The binder covered a largely helical surface of the pyocin activator protein PrtN from Alteromonadales, where hydrophobic side chains lay among charged ones, and continued along the target's C-terminal tail. It was a 117-residue nanobody, numbered here sequentially rather than by an antibody scheme.

Target sequence: MEKSQLDELTNDIERELYSYIGPLLFGKHLYAALGFSSHDAFRQALSRKTIPVEIFTLPNRRGRFALSREVARWLASERLKPKRIKEEIQT

Starting binder: EVQLVESGGGLVQPGRSLTLSCAASGYLAFLDAMGWYRQAPGKQRELVAAIDYGETYYADSVKGRFTISRDNAKNSIYLQMNSLRPEDTALYYCAAKRLFVKGVNYWGQGTQVTVSS

Here is the predicted structure of the unmutated complex.
């Protein structure tokens, strides 16, 4: 059975997130997983509707949440995009 | 945080080969392109080769002689250096970028490659 590159990379990243954090991302781990340097940056992205994964709330829980698998899928898709690698890594 | 550890450097004669390894560890969810830089004494650090998921880059001075590869399961990259020349003598650094941030965000400590008779 063949899996797509996206599925395989998603599974790898999800395992990393699970082992470090768990099946739900919240607080600083959510912001960091999405690449934000602060919760203020995350709040600005929320208000501008620029966050690329579903962000939700839970009953009787404060704050914002995302599924680790959905964040992993998004991270995988971003890593698989064609790039001009010289320009991306050159200091 | 992310740590990069290089290995495989050494002293070799001209015309010989050497393989460098770099293993990444820590919180790797944001890790993106990786590469090799080198710095010879008295010279600026230069990008030698880079790899992401599907693209490679080589400096003109190493094209055809060096090959970069990546093993995602081991979170490692390799630099196969063939037909080594004295001008390849340098401290070789593993480098990695964070997704969405241009430039190198993580550096290894370096591994010395010396090509000499």
């Amino acid at each position: 059975m063949e899996k797509s590159q996206l599925d395989e990379l998603t599974n790898d990243i999800e395992r990393e997130l699970y082992s470090y954090i768990g099946p739900l991302l919240f607080g600083k781990h959510l912001y960091a997983a999405l690449g934000f340097s602060s919760h203020d940056a995350f709040r600005q992205a929320l208000s501008r509707k620029t966050i690329p994964v579903e962000i939700f709330t839970l009953p009787n829980r404060r704050g914002r949440f995302a599924l680790s698998r959905e964040v992993a899928r998004w991270l995988a898709s971003e890593r698989l995009k064609p790039k001009r690698i010289k320009e991306e890594i050159q200091t | 945080e992310v740590q990069l550890v290089e290995s495989g450097g050494g002293l070799v004669q001209p015309g010989r080969s050497l393989t460098l390894s770099c293993a990444a560890s820590g919180y790797l969810a944001f890790l993106d392109a990786m590469g090799w830089y080198r710095q010879a004494p008295g010279k600026q650090r230069e990008l030698v080769a880079a790899i992401d998921y599907g693209e490679t880059y080589y400096a003109d001075s190493v094209k055809g002689r060096f090959t970069i590869s990546r093993d995602n399961a081991k979170n490692s990259i390799y630099l196969q250096m063939n037909s080594l020349r004295p001008e390849d003598t340098a401290l070789y650094y593993c480098a990695a970028k964070r997704l969405f941030v241009k430039g190198v965000n993580y550096w290894g400590q370096g591994t010395q490659v010396t090509v000499s008779s």

All structures and outcomes below were computed, and none was confirmed by experiment. Each mutant was compared with the parent sequence, meaning the best design up to that point.

The first mutant combined D32E in CDR1 with K97L in CDR3. D32 had formed a salt bridge with target K83, and K97 one with target E88. For this binder, the pair was predicted to hinder binding severely and was dropped. No reliable pose emerged. Leucine could not replace the lysine's charge, a plausible cost, though neither edit was tested alone.

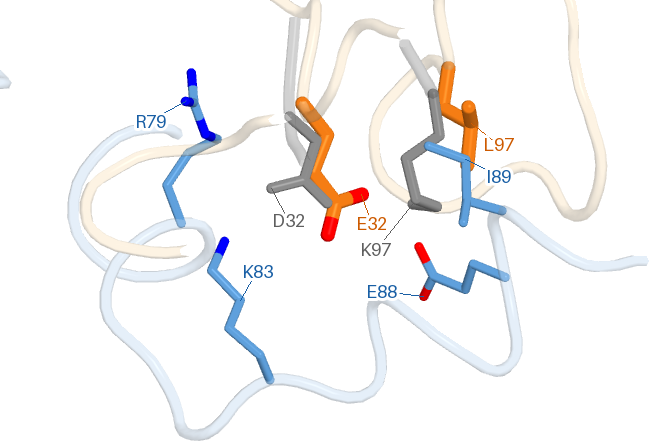
D32E and K97L near target R79, K83, E88 and I89, with old side chains in gray, new ones in orange and target residues in blue. The close-ups each come from a single predicted structure, whose polar contacts are dashed; the discussion ignores those that don't recur across predictions.

F30I changed a CDR1 ring that rested on target A32 and A33. The F30I variant was predicted to be a stronger binder and became the parent sequence. Isoleucine only grazed those alanines, but binder Y27 and R98 gained hydrogen bonds to the target backbone at H29 and A32, respectively. The smaller side chain may have let the neighbouring loops settle closer.

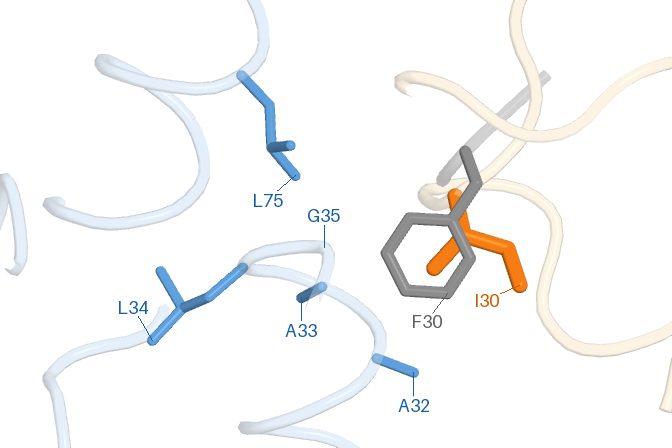
F30I beside target A32, A33, L34, G35 and L75.

Y57D in CDR2 came with V101T in CDR3. Y57 had lain against target K86, while V101 scarcely reached target E88. Following these edits, the modelled complex showed essentially unchanged binding, and the parent sequence stayed. Both new residues kept the old contacts, and the aspartate formed no salt bridge with K86, suggesting that its charge added little.

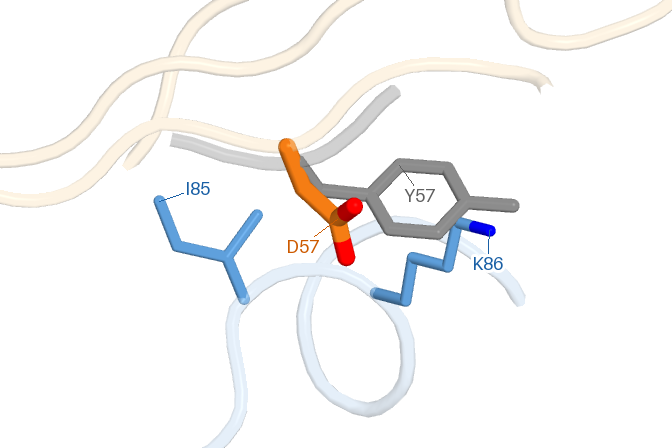
Y57D beside target I85 and K86.

G54V and Y57V both fell in CDR2, where G54 had no steady partner and Y57 leaned on target K86. The pair helped predicted binding and was carried forward. V54 reached target L80, V57 touched I85 as well as K86, and the binder backbone at A29 and L31 gained hydrogen bonds to target R79. Added hydrophobic contact was the likely benefit, although neither valine could be credited separately.

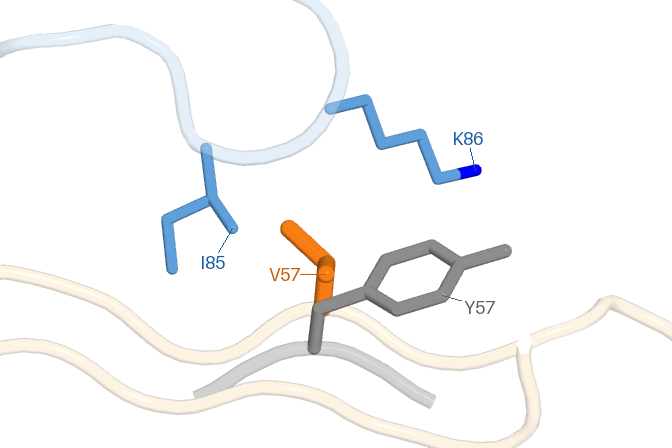
Y57V beside target I85 and K86.

A29Q in CDR1 was paired with F100L in CDR3. A29 had touched target L17 and bonded through its backbone to R79, while F100 covered target L34, G35, W74 and E78. This variant was predicted to be a far weaker binder than the parent sequence and was set aside. It gave no dependable pose. Glutamine may have crowded the alanine's site, but this mutant could not separate the edits.

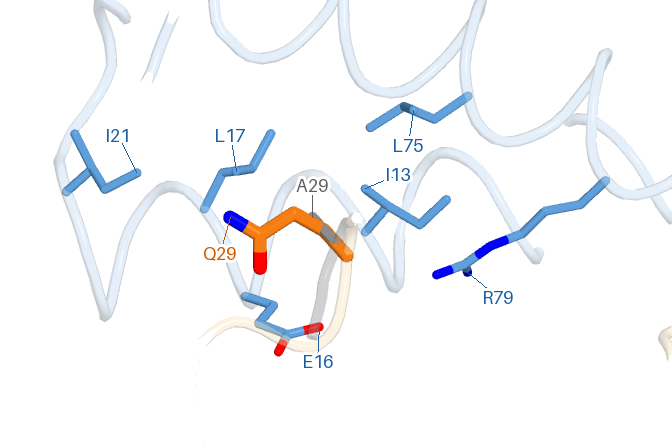
A29Q among target I13, E16, L17, I21, L75 and R79.

V101S altered the CDR3 valine at the fringe of target E88. Following V101S, computed binding was about the same, and the edit was not kept. Serine also made only glancing contact. Together with the earlier threonine, this suggested that the side chain here contributed little.

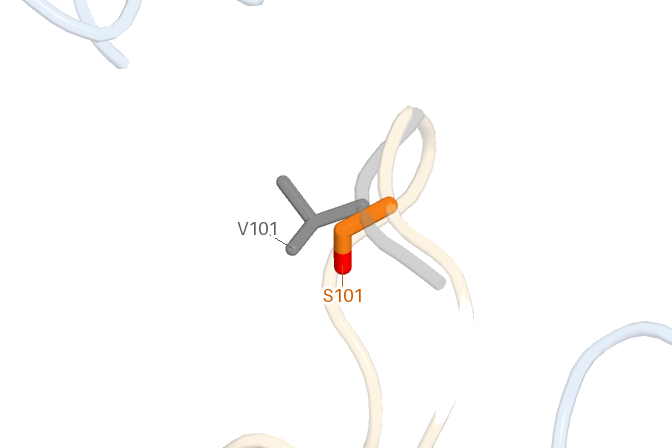
V101S, with no target residue close enough to be drawn.

G26F placed a ring on a CDR1 glycine that had just brushed target E16 and Y20. For this binder, G26F was expected to hinder binding greatly, so glycine stayed. The ring reached target K28 and H29, but binder L28 lost contact with target E16, and binder A29 with target L17. The new packing apparently came at the cost of shifting the loop.

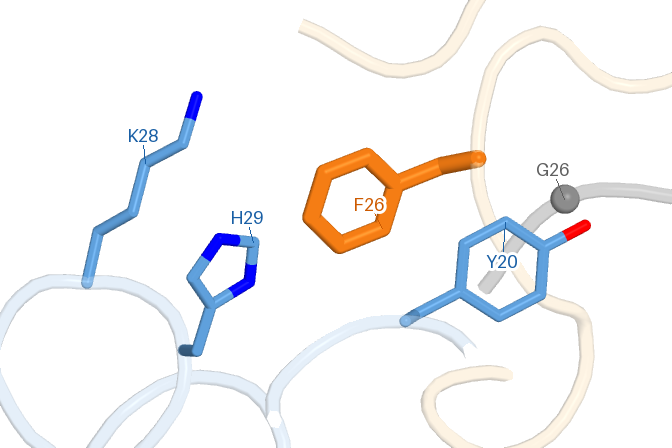
G26F beside target Y20, K28 and H29.

I51Y and Y53E were made together in CDR2. I51 had hardly touched target I85, whereas Y53 lay against target L9 and R79 and hydrogen-bonded to the arginine. The variant was modelled as a much weaker binder than the parent sequence and was discarded. It could not be placed with confidence. Position 51 usually points into a nanobody's core, so tyrosine may have disturbed the support for CDR2.

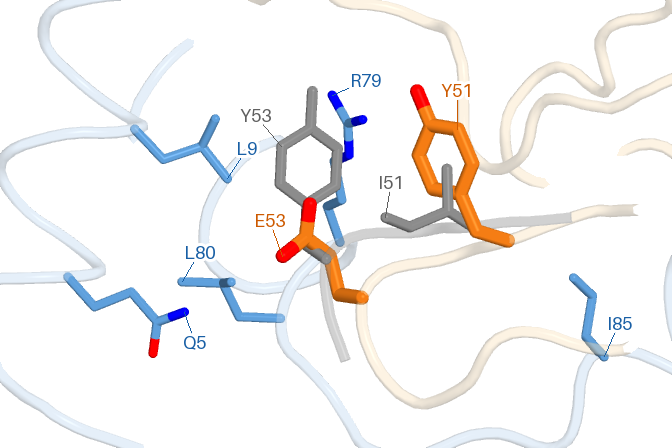
I51Y and Y53E near target Q5, L9, R79, L80 and I85.

Y27E and A33V both changed CDR1. Y27 had nestled against target L17, Y20 and H29, with a hydrogen bond to the H29 backbone, while binder A33 only skimmed target I85. Following these edits, predicted binding was badly impaired, and neither was retained. No trustworthy pose remained. Exchanging an aromatic ring for a charge on a partly hydrophobic patch seemed the likelier cause.

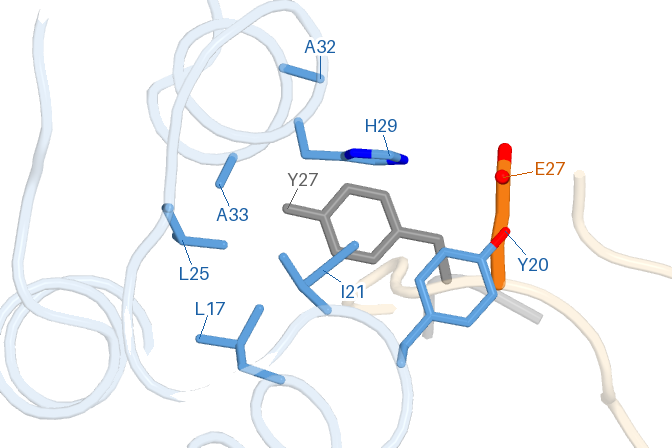
Y27E laid onto the parent sequence's pose, near target L17, Y20, I21 and H29.

Y53D replaced the CDR2 tyrosine that spanned target L9 and R79. This edit sharply hindered computed binding and was rejected. Aspartate made a salt bridge with R79 but no longer reached L9, and the backbone bonds from binder A29 and L31 to R79 disappeared. The short acid may have drawn the arginine away from CDR1, losing more than the charge pair supplied.

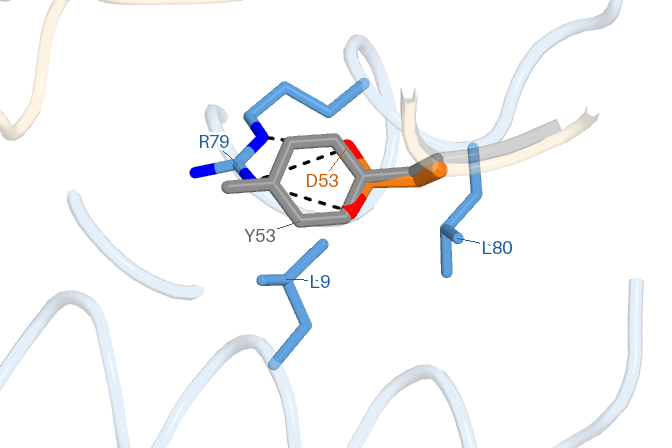
Y53D beside target L9, R79 and L80.

Y53R was combined with V57N, changing the same tyrosine and the CDR2 valine that rested on target I85 and K86. The variant was predicted to bind far more weakly than the parent sequence, which was kept. Its pose was too uncertain to read. Repulsion from target R79 and loss of hydrophobic contact at I85 were both plausible.

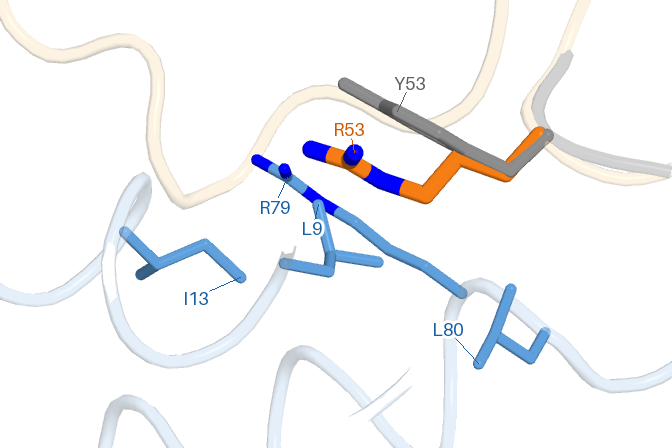
Y53R laid onto the parent sequence's pose, near target L9, I13, R79 and L80.

Y53E in CDR2 was next joined to F100L in CDR3. The tyrosine had contacted target L9 and R79, and the phenylalanine target L34, G35, W74 and E78. Following these edits, the complex showed improved predicted binding, and the mutant became the parent sequence. E53 formed a salt bridge with R79 while still touching L9, probably because glutamate reaches one carbon farther than aspartate. L100 kept only W74, but binder R98 gained packing and a hydrogen bond at target A32, and binder L99 met target L75. Neither edit was isolated. Both had appeared in poorly ranked pairs, which cast suspicion on their earlier partners, I51Y and A29Q.

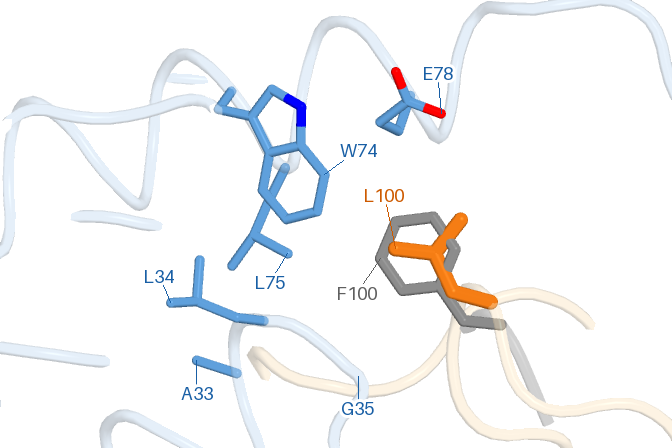
F100L among target A33, L34, G35, W74, L75 and E78.

G26R and A33L enlarged two CDR1 residues that had lightly touched target Y20 and I85, respectively. For this binder, the pair was predicted to hinder binding heavily and was left behind. R26 hydrogen-bonded to Y20 and L33 lay against I85 and I89, yet binder Y27 lost target L17 and its bond to the H29 backbone. The salt bridge from binder D32 to target K83 also broke. Added bulk seemed again to have displaced CDR1.

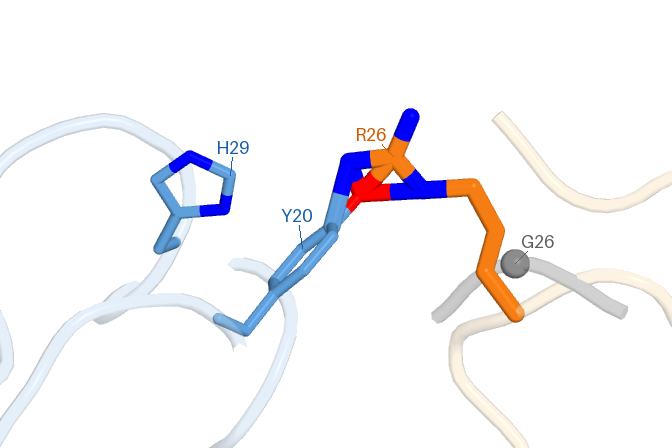
G26R beside target Y20 and H29.

G26S gave the same glycine, at the edge of target Y20, a small polar side chain. The G26S variant was computed to be a far weaker binder than the parent sequence and was not adopted. Serine barely met the target. The loop made new backbone bonds to target E16 and R79, but binder Y27 lost its hold on target H29. Since even serine was costly, the loop probably relied on a backbone shape that glycine adopts most easily.

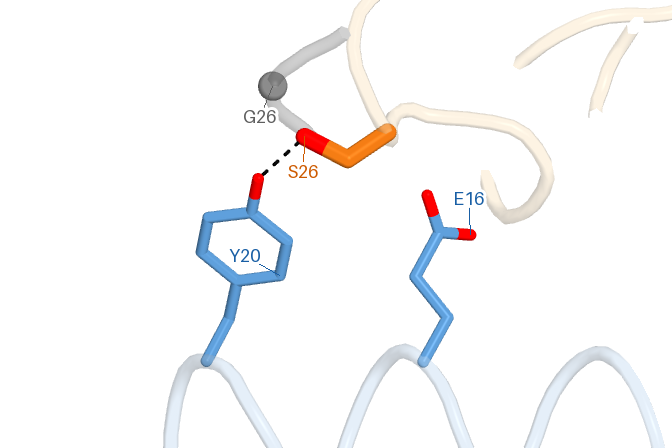
G26S beside target E16 and Y20.

A29W in CDR1 accompanied E55Y in CDR2. A29 had contacted target L17 and R79, and E55 had rested on target I85 and hydrogen-bonded to its backbone. Following these edits, modelled binding was greatly impaired, and the parent sequence stood. W29 spread over target E16, L17, Y20, I21, A33 and L75, while Y55 moved to target P82. Binder Y27 lost L17, Y20 and its bond to H29, suggesting that tryptophan had taken its place, though the loss at I85 may also have mattered.

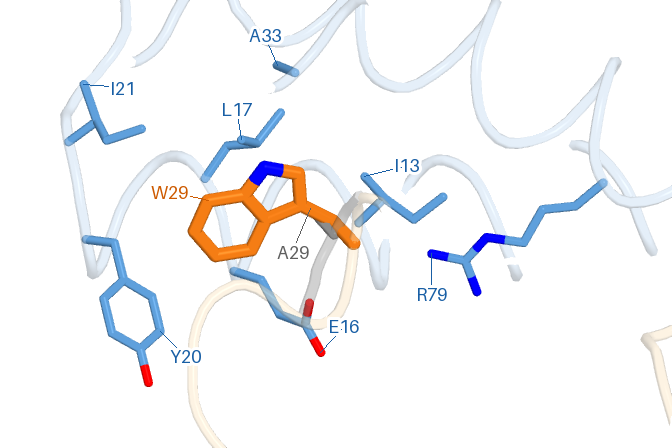
A29W among target I13, E16, L17, Y20, I21, A33 and R79.

L31Y in CDR1 was tried with R98L in CDR3. The L31 backbone had bonded to target R79, and R98 had lain on target A32 and bonded to its backbone. These edits were expected to hinder binding severely and were dropped. With no credible pose, contacts could not explain the result, although a leucine side chain cannot donate a hydrogen bond as arginine can.

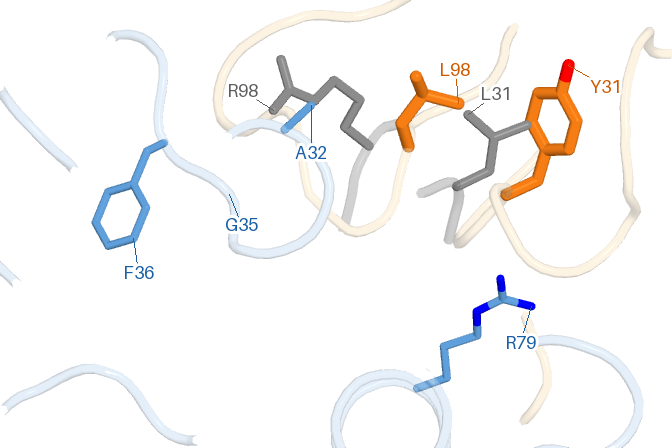
L31Y and R98L laid onto the parent sequence's pose, near target A32, G35, F36 and R79.

D52M in CDR2 and K97A in CDR3 replaced an aspartate that touched target I85 and the lysine paired with target E88. The variant was predicted to be a much weaker binder than the parent sequence and was not kept. M52 contacted target K83 and I85, A97 only grazed target I89, and binder E55 lost I85. The missing E88 salt bridge was a likely cause, consistent with the K97L mutant, but both carried a second edit.

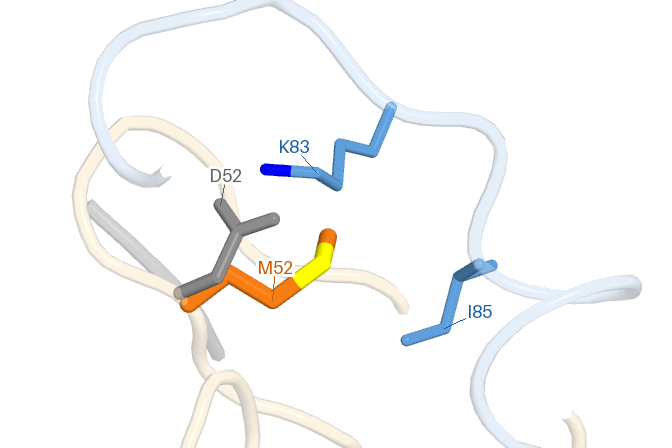
D52M beside target K83 and I85.

The best design overall carried F30I, Y53E, G54V, Y57V and F100L. Its predicted binding was far better than that of the starting binder, and its interface was modelled with moderate confidence.

Final binder: EVQLVESGGGLVQPGRSLTLSCAASGYLAILDAMGWYRQAPGKQRELVAAIDEVETVYADSVKGRFTISRDNAKNSIYLQMNSLRPEDTALYYCAAKRLLVKGVNYWGQGTQVTVSS

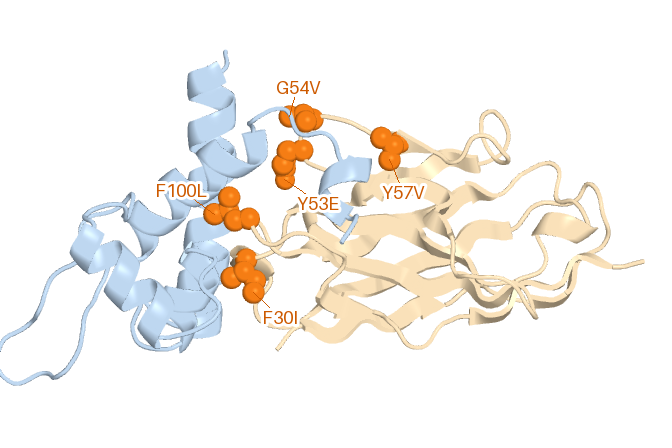
The whole final complex, with the target in pale blue, the binder in pale orange and side chains that differ from the start as orange spheres.

The predictions favored a compact CDR1, with glycine at binder position 26, tyrosine at 27 against target L17, Y20 and H29, a small residue at 29, and isoleucine over phenylalanine at 30. Target R79 was a hub, bonding to the binder backbone at 29 and 31 and contacting position 53, where tyrosine or glutamate could also reach target L9. Valines at 54 and 57, introduced together, suited target L80, I85 and K86. The best design also kept binder D32 and K97 paired with target K83 and E88, binder R98 on target A32, and leucines at 99 and 100 against target L75 and W74, although the evidence for these came from paired edits or contacts alone. Position 101 tolerated small polar residues.

The predictions argued against replacing the glycine at 26 or putting aspartate at 53 and, less directly, against bulk at 29, 33 or 51, arginine at 53, and loss of the lysine at 97. Above all, they disfavored new contacts gained at the expense of the hold that CDR1 already had on target L17, H29 and R79.